The target was ribosome-binding factor A from a Rhodospirillaceae bacterium.

Target sequence: MTRKHSREPSSRQLRVGEEIRHALADIFERGDMHDPDLRDALVTVTEVRLSPDLHNATAFVTRLGGGGTETLIAALGRAAPYFRRQLAHNLRLRYVPRLVFKFDTTFDDADHLDDLLRRKLGRARSENA

Starting minibinder sequence: DFPERAFQEIVSAIEGDIFSDEADEYLERLVMRGLPQDREAYRRLRYALDVYRYLYRVWKAAQ

Predicted structure:
């Protein structure tokens, strides 16, 4: 698992990815987006991967509570210029990467989260989710 | 790979509260190792942490 495998990220790719992930998470927490598909969604950003030249960033997201995945990805795509502008203001990057959103299918476990809510925390308060 | 097991891994690896910055710093150190298995573990643990933080807040508000 060395530099010989061209798919291994550099330390810089990993650091910038974590900076972008943190910045995106803050934006979602503030919830000041105009699009109701974003404002009302409970989105977590699990990882941000950078291309080797740092010009492209893929943000892996998941929705707490599941459902509406295509609607969410479409809304994130429409808002990509807004997120990119926020990143430009918040980060010291020579080039602000183009931002693409994908669902994190590693744990696309909406059914598992729903089970947790039913068993551990009661579903009545999240019936609209 | 259950969220509960991943959450317990975080709890056992930190000395502080799961809502403190220490939990997030643990995950950041993990991803910075740069190995493929550490990045997969990071995503699992990040998801679990965010899920349990959310569930706890929702449950707490309902008390």
């Amino acid at each position: 698992m060395t530099r010989k495998h061209s798919r291994e990220p550099s330390s810089r790719q990993l650091r910038v990815g974590e900076e972008i992930r943190h910045a995106l998470a803050d934006i979602f927490e503030r919830g000041d987006m105009h699009d109701p598909d974003l404002r009302d969604a409970l989105v977590t950003v699990t990882e941000v991967r950078l291309s080797p030249d740092l010009h492209n960033a893929t943000a892996f997201v998941t929705r707490l509570g599941g459902g509406g995945t295509e609607t969410l990805i479409a809304a994130l795509g429409r808002a990509a210029p807004y997120f990119r502008r926020q990143l430009a203001h918040n980060l010291r990057l020579r080039y602000v990467p183009r931002l693409v959103f994908k669902f994190d299918t590693t744990f696309d476990d909406a059914d598992h989260l729903d089970d947790l809510l039913r068993r551990k925390l009661g579903r009545a308060r999240s019936e609209n989710a | 790979d259950f969220p509960e097991r991943a959450f317990q891994e975080i709890v056992s690896a930190i000395e502080g509260d799961i809502f403190s910055d220490e939990a997030d710093e643990y995950l950041e150190r993990l991803v910075m190792r740069g190995l493929p298995q550490d990045r997969e573990a990071y995503r699992r643990l990040r998801y679990a942490l965010d899920v349990y933080r959310y569930l706890y807040r929702v449950w707490k508000a309902a008390q």

All structures and outcomes described here were predicted computationally, and none was measured in the laboratory.

## Mutant 1: R39H+D50N

In the R39H+D50N mutant, predicted recognition of the target was poorer than in the starting design. Both changes removed a charge from binder helix 3. Neither protein could be placed reliably on the target, so no contacts explained the result, and the starting design remained the parent sequence.

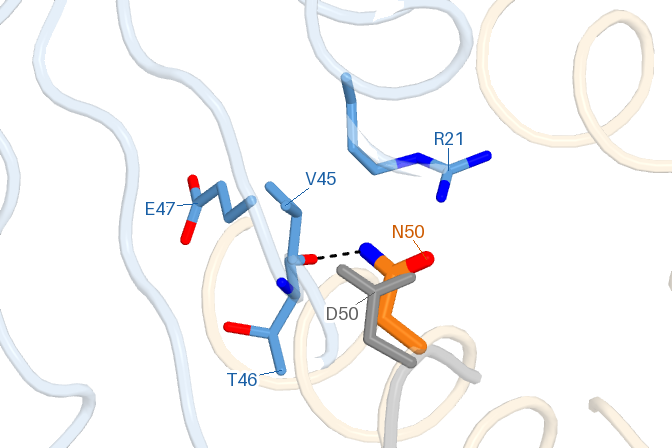
D50N near target R21, V45, T46 and E47, with the binders superposed, the old side chain gray, the new one orange and target residues blue. Only one of the repeated predictions is pictured each time, with dashes for its possible hydrogen bonds; a bond that most other predictions lack is treated as absent in the text.

## Mutant 2: M32Q+R39H

With M32Q+R39H installed, the design was predicted to be an inferior binder. A methionine in helix 2 became a polar amide, and an arginine in helix 3 a shorter histidine. The binding mode stayed uncertain, and neither change was kept.

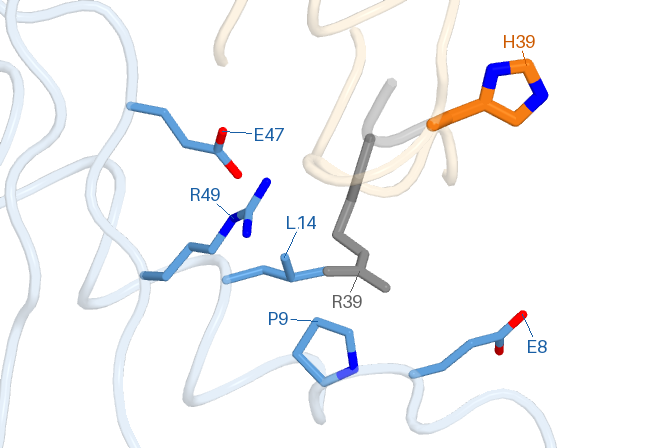
R39H with target E8, P9, L14, E47 and R49.

## Mutant 3: R46Y+V51F

R46Y+V51F on the binder brought predicted binding down relative to the parent sequence. The pair added bulky aromatic rings to helix 3, but without a dependable complex their surroundings could not be judged. It was discarded.

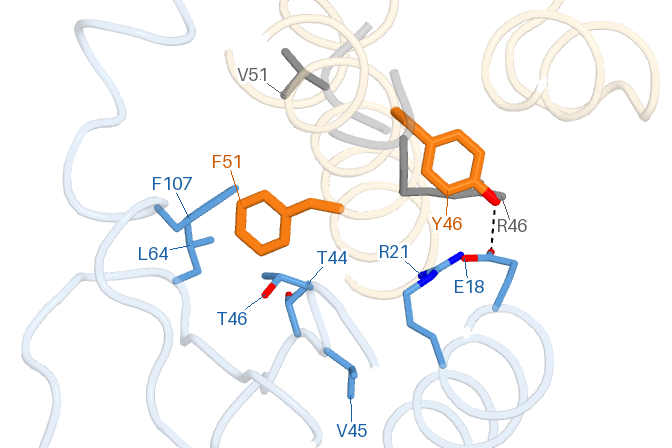
R46Y+V51F with target E18, R21, T44, T46, L64 and F107.

## Mutant 4: D50N+Y52H

Predicted affinity for D50N+Y52H was compromised. Helix 3 lost a negative charge and exchanged a tyrosine for a smaller ring. The binder's placement was again unresolved, leaving the cause unknown and the parent sequence unchanged.

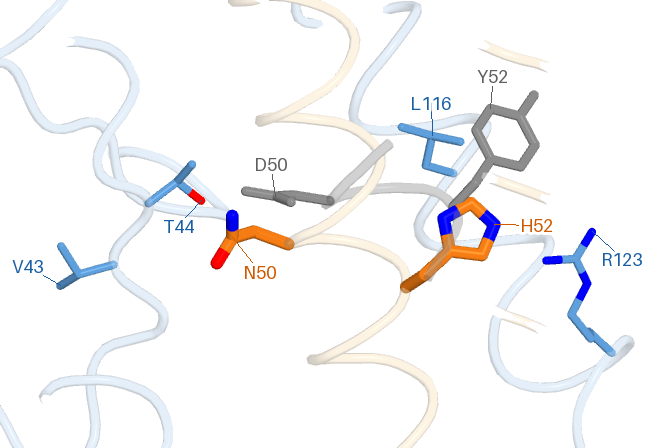
D50N+Y52H with target V43, T44, L116 and R123.

## Mutant 5: M32R+Y54F

The modelled grip of the M32R+Y54F mutant on the target loosened. Helix 2 gained a positive charge and helix 3 lost a hydroxyl group. No trustworthy interface was available to interpret either change, and both were dropped.

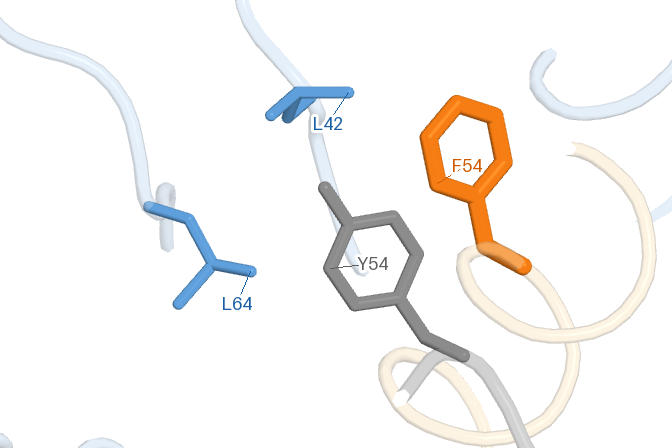
Y54F with target L42 and L64.

## Mutant 6: G34L

In the G34L mutant, predicted recognition of the target was far better. The binder now adopted a well-defined position, although the new leucine, in helix 2, made no persistent contact with the target. The benefit was therefore probably indirect: leucine favors a helix much more than flexible glycine does, and may have steadied the binding surface. This mutant became the parent sequence.

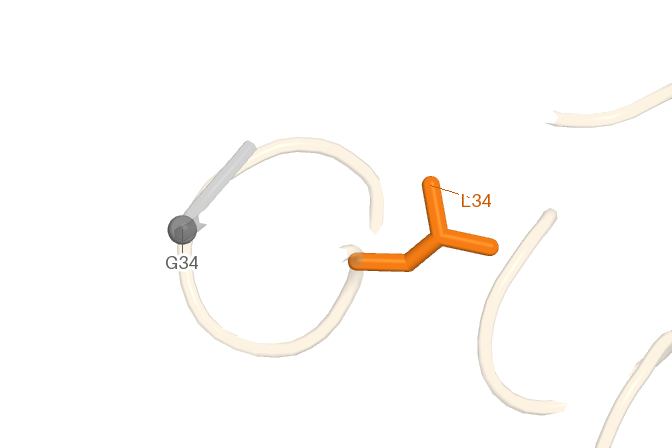
G34L, with no target residue near enough to be drawn.

## Mutant 7: E15N+E28L

With E15N+E28L installed, the design was expected to be an inferior binder. In helix 1, E15 had rested against target L116 and formed a backbone hydrogen bond to target K120, whereas the shorter asparagine only grazed them. In helix 2, E28L removed a negative charge near target E18 but offered no lasting contact.

Binder L35 also parted from target E18, and binder Y42 lost its hydrogen bond to target R21. These losses apparently outweighed any relief of repulsion, and the pair was rejected.

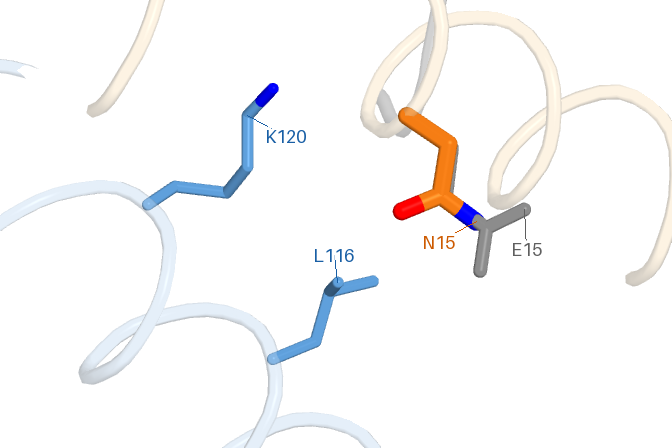
E15N with target L116 and K120.

## Mutant 8: R46T+Y47R

R46T+Y47R on the binder sent predicted binding far below that of the parent sequence. In helix 3, R46 had formed a salt bridge with target E18. Threonine lost this bridge, though it still touched target R21 and T46 and hydrogen-bonded to the latter's backbone.

Binder Y47 had been nestled among target T44, T62, L64, F107, A110 and L113, with hydrogen bonds to D114 and the backbone of R63 and G65. Arginine kept only the packing against T44, T62 and L113. Either change could have been costly, and neither was retained.

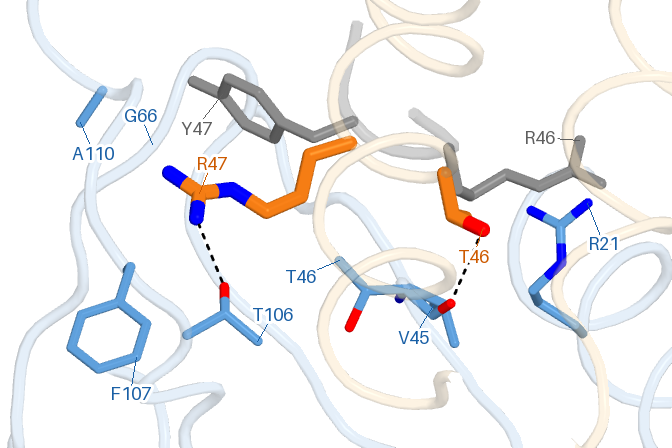
R46T+Y47R with target R21, V45, T46, F107 and A110.

## Mutant 9: R39H

Computed affinity for R39H was essentially unaltered. Early in helix 3, R39 had formed a salt bridge with target E47 while lying against the positively charged target R49. Histidine touched both, replaced the bridge with a hydrogen bond and reached target P9, while binder Y47 lost contact with target A110. Weaker attraction may have been balanced by weaker repulsion. The parent sequence kept R39.

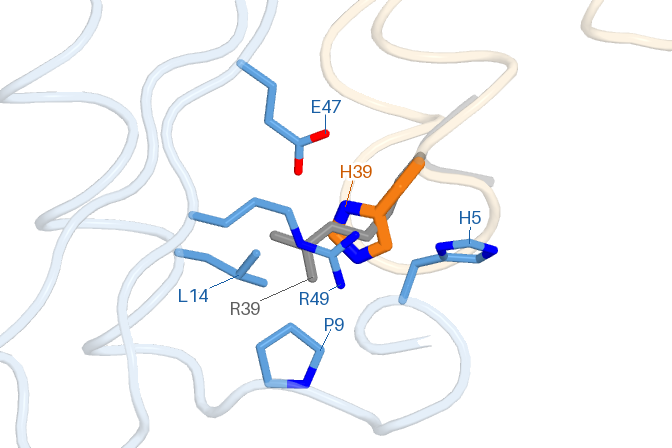
R39H with target H5, P9, L14, E47 and R49.

## Mutant 10: L35A+R43L

The predicted grip of the L35A+R43L mutant loosened. In helix 2, L35 had leaned on target L14 and E18, contacts that alanine could not sustain. In helix 3, R43 had lain against target T46, E47 and F60, with salt bridges to E47 and D104 and a hydrogen bond to T106. Leucine touched only T46.

Binder Y42, R46 and Y47 also lost their respective links to target R21, E18 and A110, suggesting that the disturbance spread to neighboring positions. The pair was set aside.

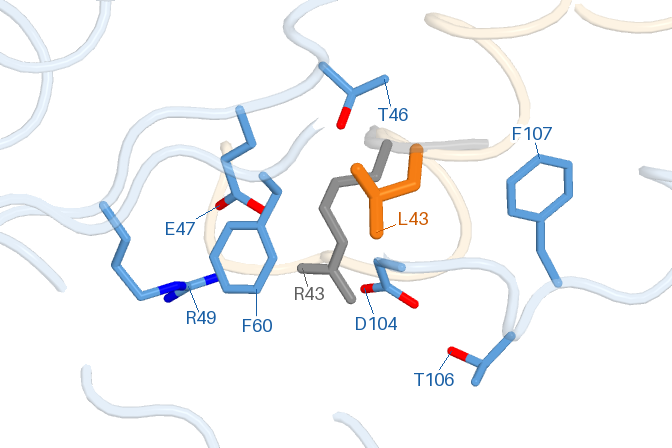
R43L with target T46, E47, F60, D104 and T106.

## Mutant 11: I14V+R44Q

In the I14V+R44Q mutant, modelled recognition of the target was far poorer. In helix 1, I14 had packed against target L116 and K120, with a backbone hydrogen bond to the latter, but the smaller valine held neither. In helix 3, R44Q preserved contact with target F107 and gave up a salt bridge to target D109.

The binder shifted, and although its R39 reached target P9, its F7, E15 and D17 lost interactions with target L113, L116 and K120, respectively. Helix 1 thus seemed to disengage, though neither change could be blamed separately. Both were discarded.

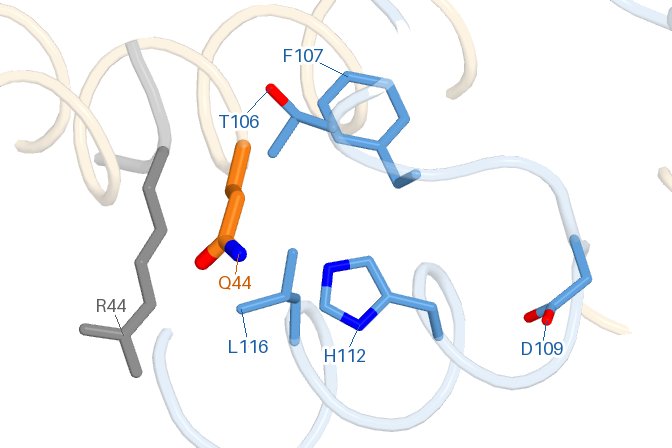
R44Q with target T106, F107, D109, H112 and L116.

## Mutant 12: F7S+L35V

With F7S+L35V installed, the design was computed to be an inferior binder. The ring of F7, in helix 1, had covered target D109 and L113, whereas serine made no stable contact. Valine at binder position 35 retained target L14 but not E18. Reduced packing plausibly explained the decline, despite a new contact between binder R39 and target P9, and the parent sequence stood.

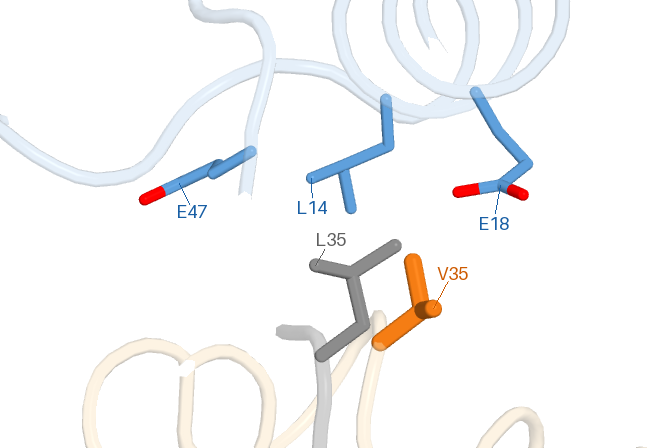
L35V with target L14, E18 and E47.

## Mutant 13: Y47V

Y47V on the binder lowered predicted binding relative to the parent sequence. Valine touched only target T62 and L113 and made none of the tyrosine's hydrogen bonds. Binder V11 gained contact with target H112, but binder Y54 lost target L64. This single change, which was not kept, suggested that a short nonpolar side chain could neither fill the pocket nor satisfy its polar groups.

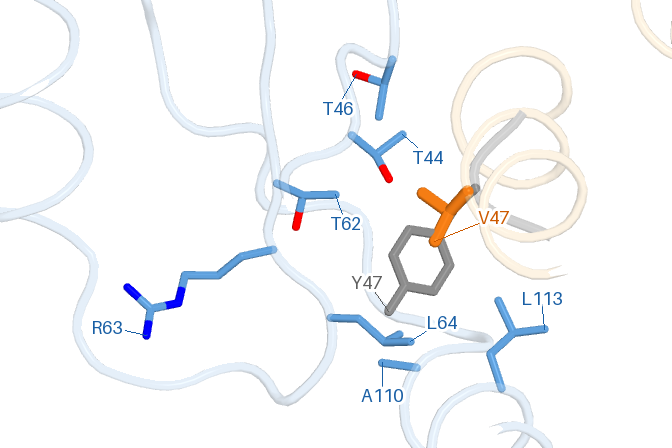
Y47V with target T44, T62, R63, L64, A110 and L113.

## Mutant 14: L35E+R43Y

Predicted affinity for L35E+R43Y was severely compromised. The binder could no longer be positioned with confidence, so only the old contacts offered clues. Glutamate put a negative charge where leucine had met target L14 and the acidic E18, and tyrosine could not reproduce arginine's salt bridges to target E47 and D104. Both may have contributed, and the pair was rejected.

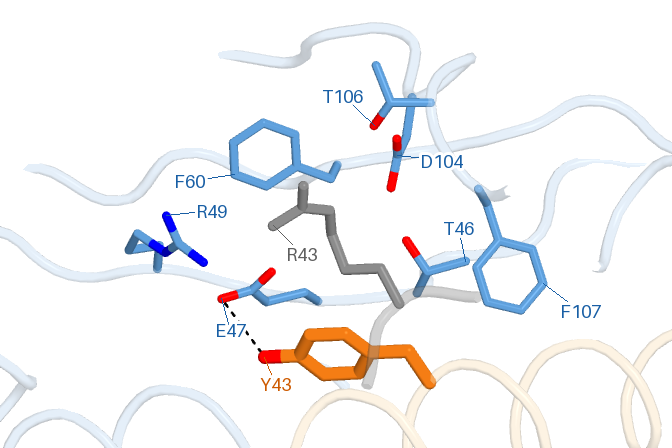
R43Y with target T46, E47, R49, F60 and D104.

## Mutant 15: Y47R+D50A

The modelled grip of the Y47R+D50A mutant neither tightened nor loosened appreciably. Arginine lost the tyrosine's hydrogen bonds but made its own to target T62, and lay against target T62, F107, A110 and L113. A helical turn away, D50A gave up a hydrogen bond to target T44, still touched that residue and added target L64.

Arginine was therefore tolerable at position 47 in this setting. The contrast with mutant 8 could reflect damage from R46T, compensation by D50A, or both. The parent sequence was retained.

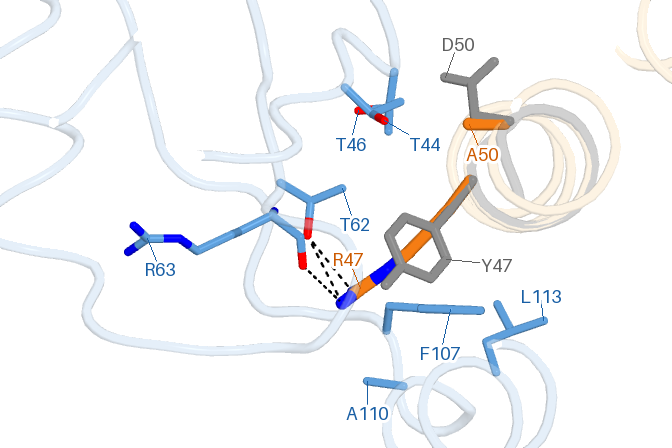
Y47R+D50A with target T44, T62, F107, A110 and L113.

## Mutant 16: R43L

In the R43L mutant, predicted recognition of the target was poorer. As in mutant 10, leucine touched only target T46, forfeiting the salt bridges to target E47 and D104. Binder L35, R39 and Y42 also lost interactions with target E18, R49 and R21, respectively. Removing this arginine was thus harmful by itself, probably because the acidic site called for both length and positive charge. The change was dropped.

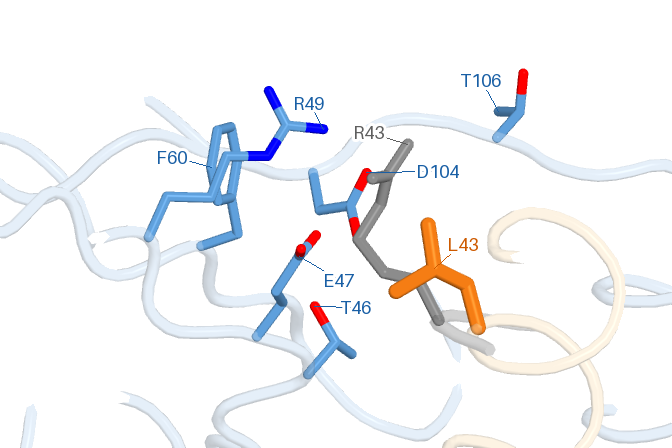
R43L with target T46, E47, R49, F60, D104 and T106.

## Mutant 17: M32Q

With M32Q installed, the design was predicted to be a roughly equivalent binder. Methionine had rested against target E18, and glutamine hydrogen-bonded to it instead, while binder Y47 lost contact with target A110. The exchange appeared to be an even one and was not carried forward.

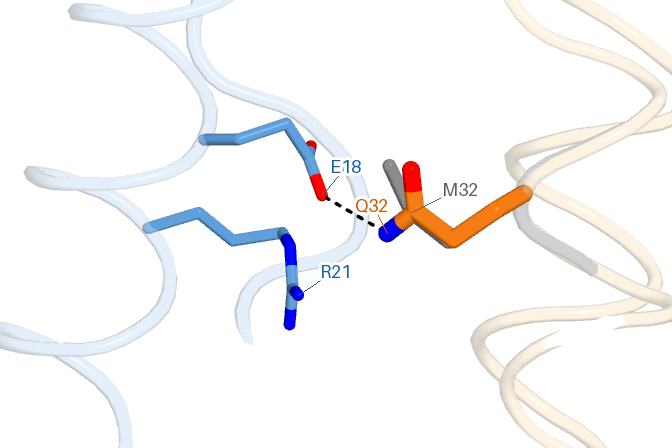
M32Q with target E18 and R21.

## Mutant 18: R33A+D50N

R33A+D50N on the binder raised predicted binding above that of the parent sequence. Position 33, in helix 2, had no regular target partner before or after. At position 50, asparagine preserved the packing and hydrogen bond with target T44 and added a hydrogen bond to the backbone of target V45, plausibly because an amide can donate where a carboxylate cannot. Binder R43 gained contact with target F107, while binder Y47 lost target A110.

The new bond was an attractive explanation, but D50N was never tested alone, and it had accompanied declines in mutants 1 and 4, with other partners and without G34L. Both changes entered the parent sequence.

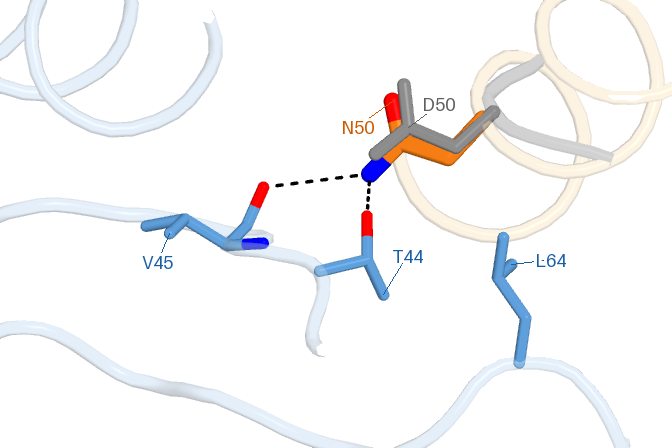
D50N with target T44, V45 and L64.

## Mutant 19: R43L

Computed affinity for R43L, made in the updated parent sequence, was severely compromised. Arginine had bridged target E47 and D104 while lying against target T46, F60 and F107. With leucine, no reliable binding mode remained. This supported the inference that R43 anchored the interface, and the change was rejected.

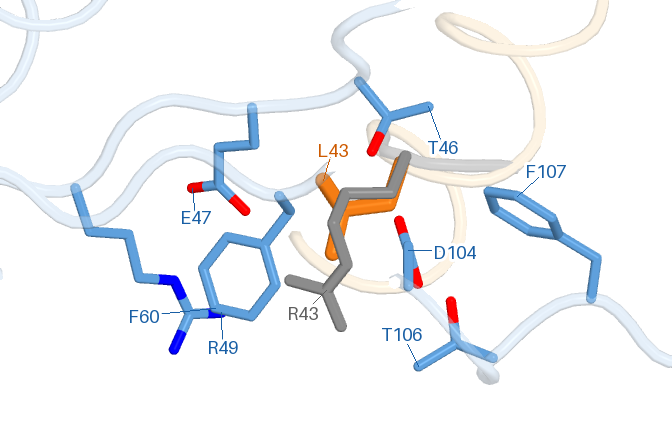
R43L superposed on the parent complex, with target T46, E47, F60, D104 and F107.

## The resulting design and the target's preferences

The best design overall carried R33A+G34L+D50N and was predicted to bind far better than the starting design.

Final sequence: DFPERAFQEIVSAIEGDIFSDEADEYLERLVMALLPQDREAYRRLRYALNVYRYLYRVWKAAQ

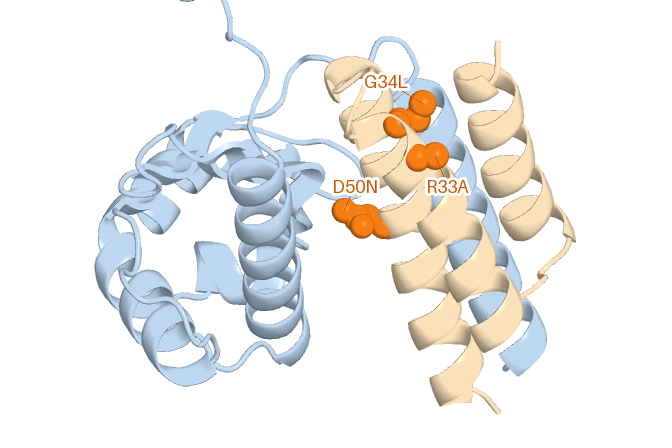
The whole final complex, with the target pale blue, the binder pale orange and the side chains of R33A+G34L+D50N as orange spheres.

The predictions favored an interface carried by binder helix 3, with arginines facing the target's acidic residues. The evidence was clearest for R43, paired with target E47 and D104. Binder R44 and R46, paired with target D109 and E18, were changed only in combination, and the bridge from binder R57 to target E29 went untested. Position 47 suited a large side chain able to pack and hydrogen-bond, either tyrosine or, alongside D50A, arginine. Asparagine at position 50 was favored together with alanine at 33.

Hydrophobic packing surrounded this center. Binder F7 and I14 met target L113 and L116, binder L35 met target L14, and binder V51, Y54, L55 and V58 covered the patch around target L117 and L121. Leucine at position 34 was strongly preferred to glycine despite lacking a target partner, while positions 32 and 39 tolerated glutamine and histidine once it was present. The predictions argued against removing the charge at binder position 43 or placing a small side chain at 47 and, less directly, against shrinking the hydrophobic residues at 7, 14 and 35 or introducing an acid beside target E18.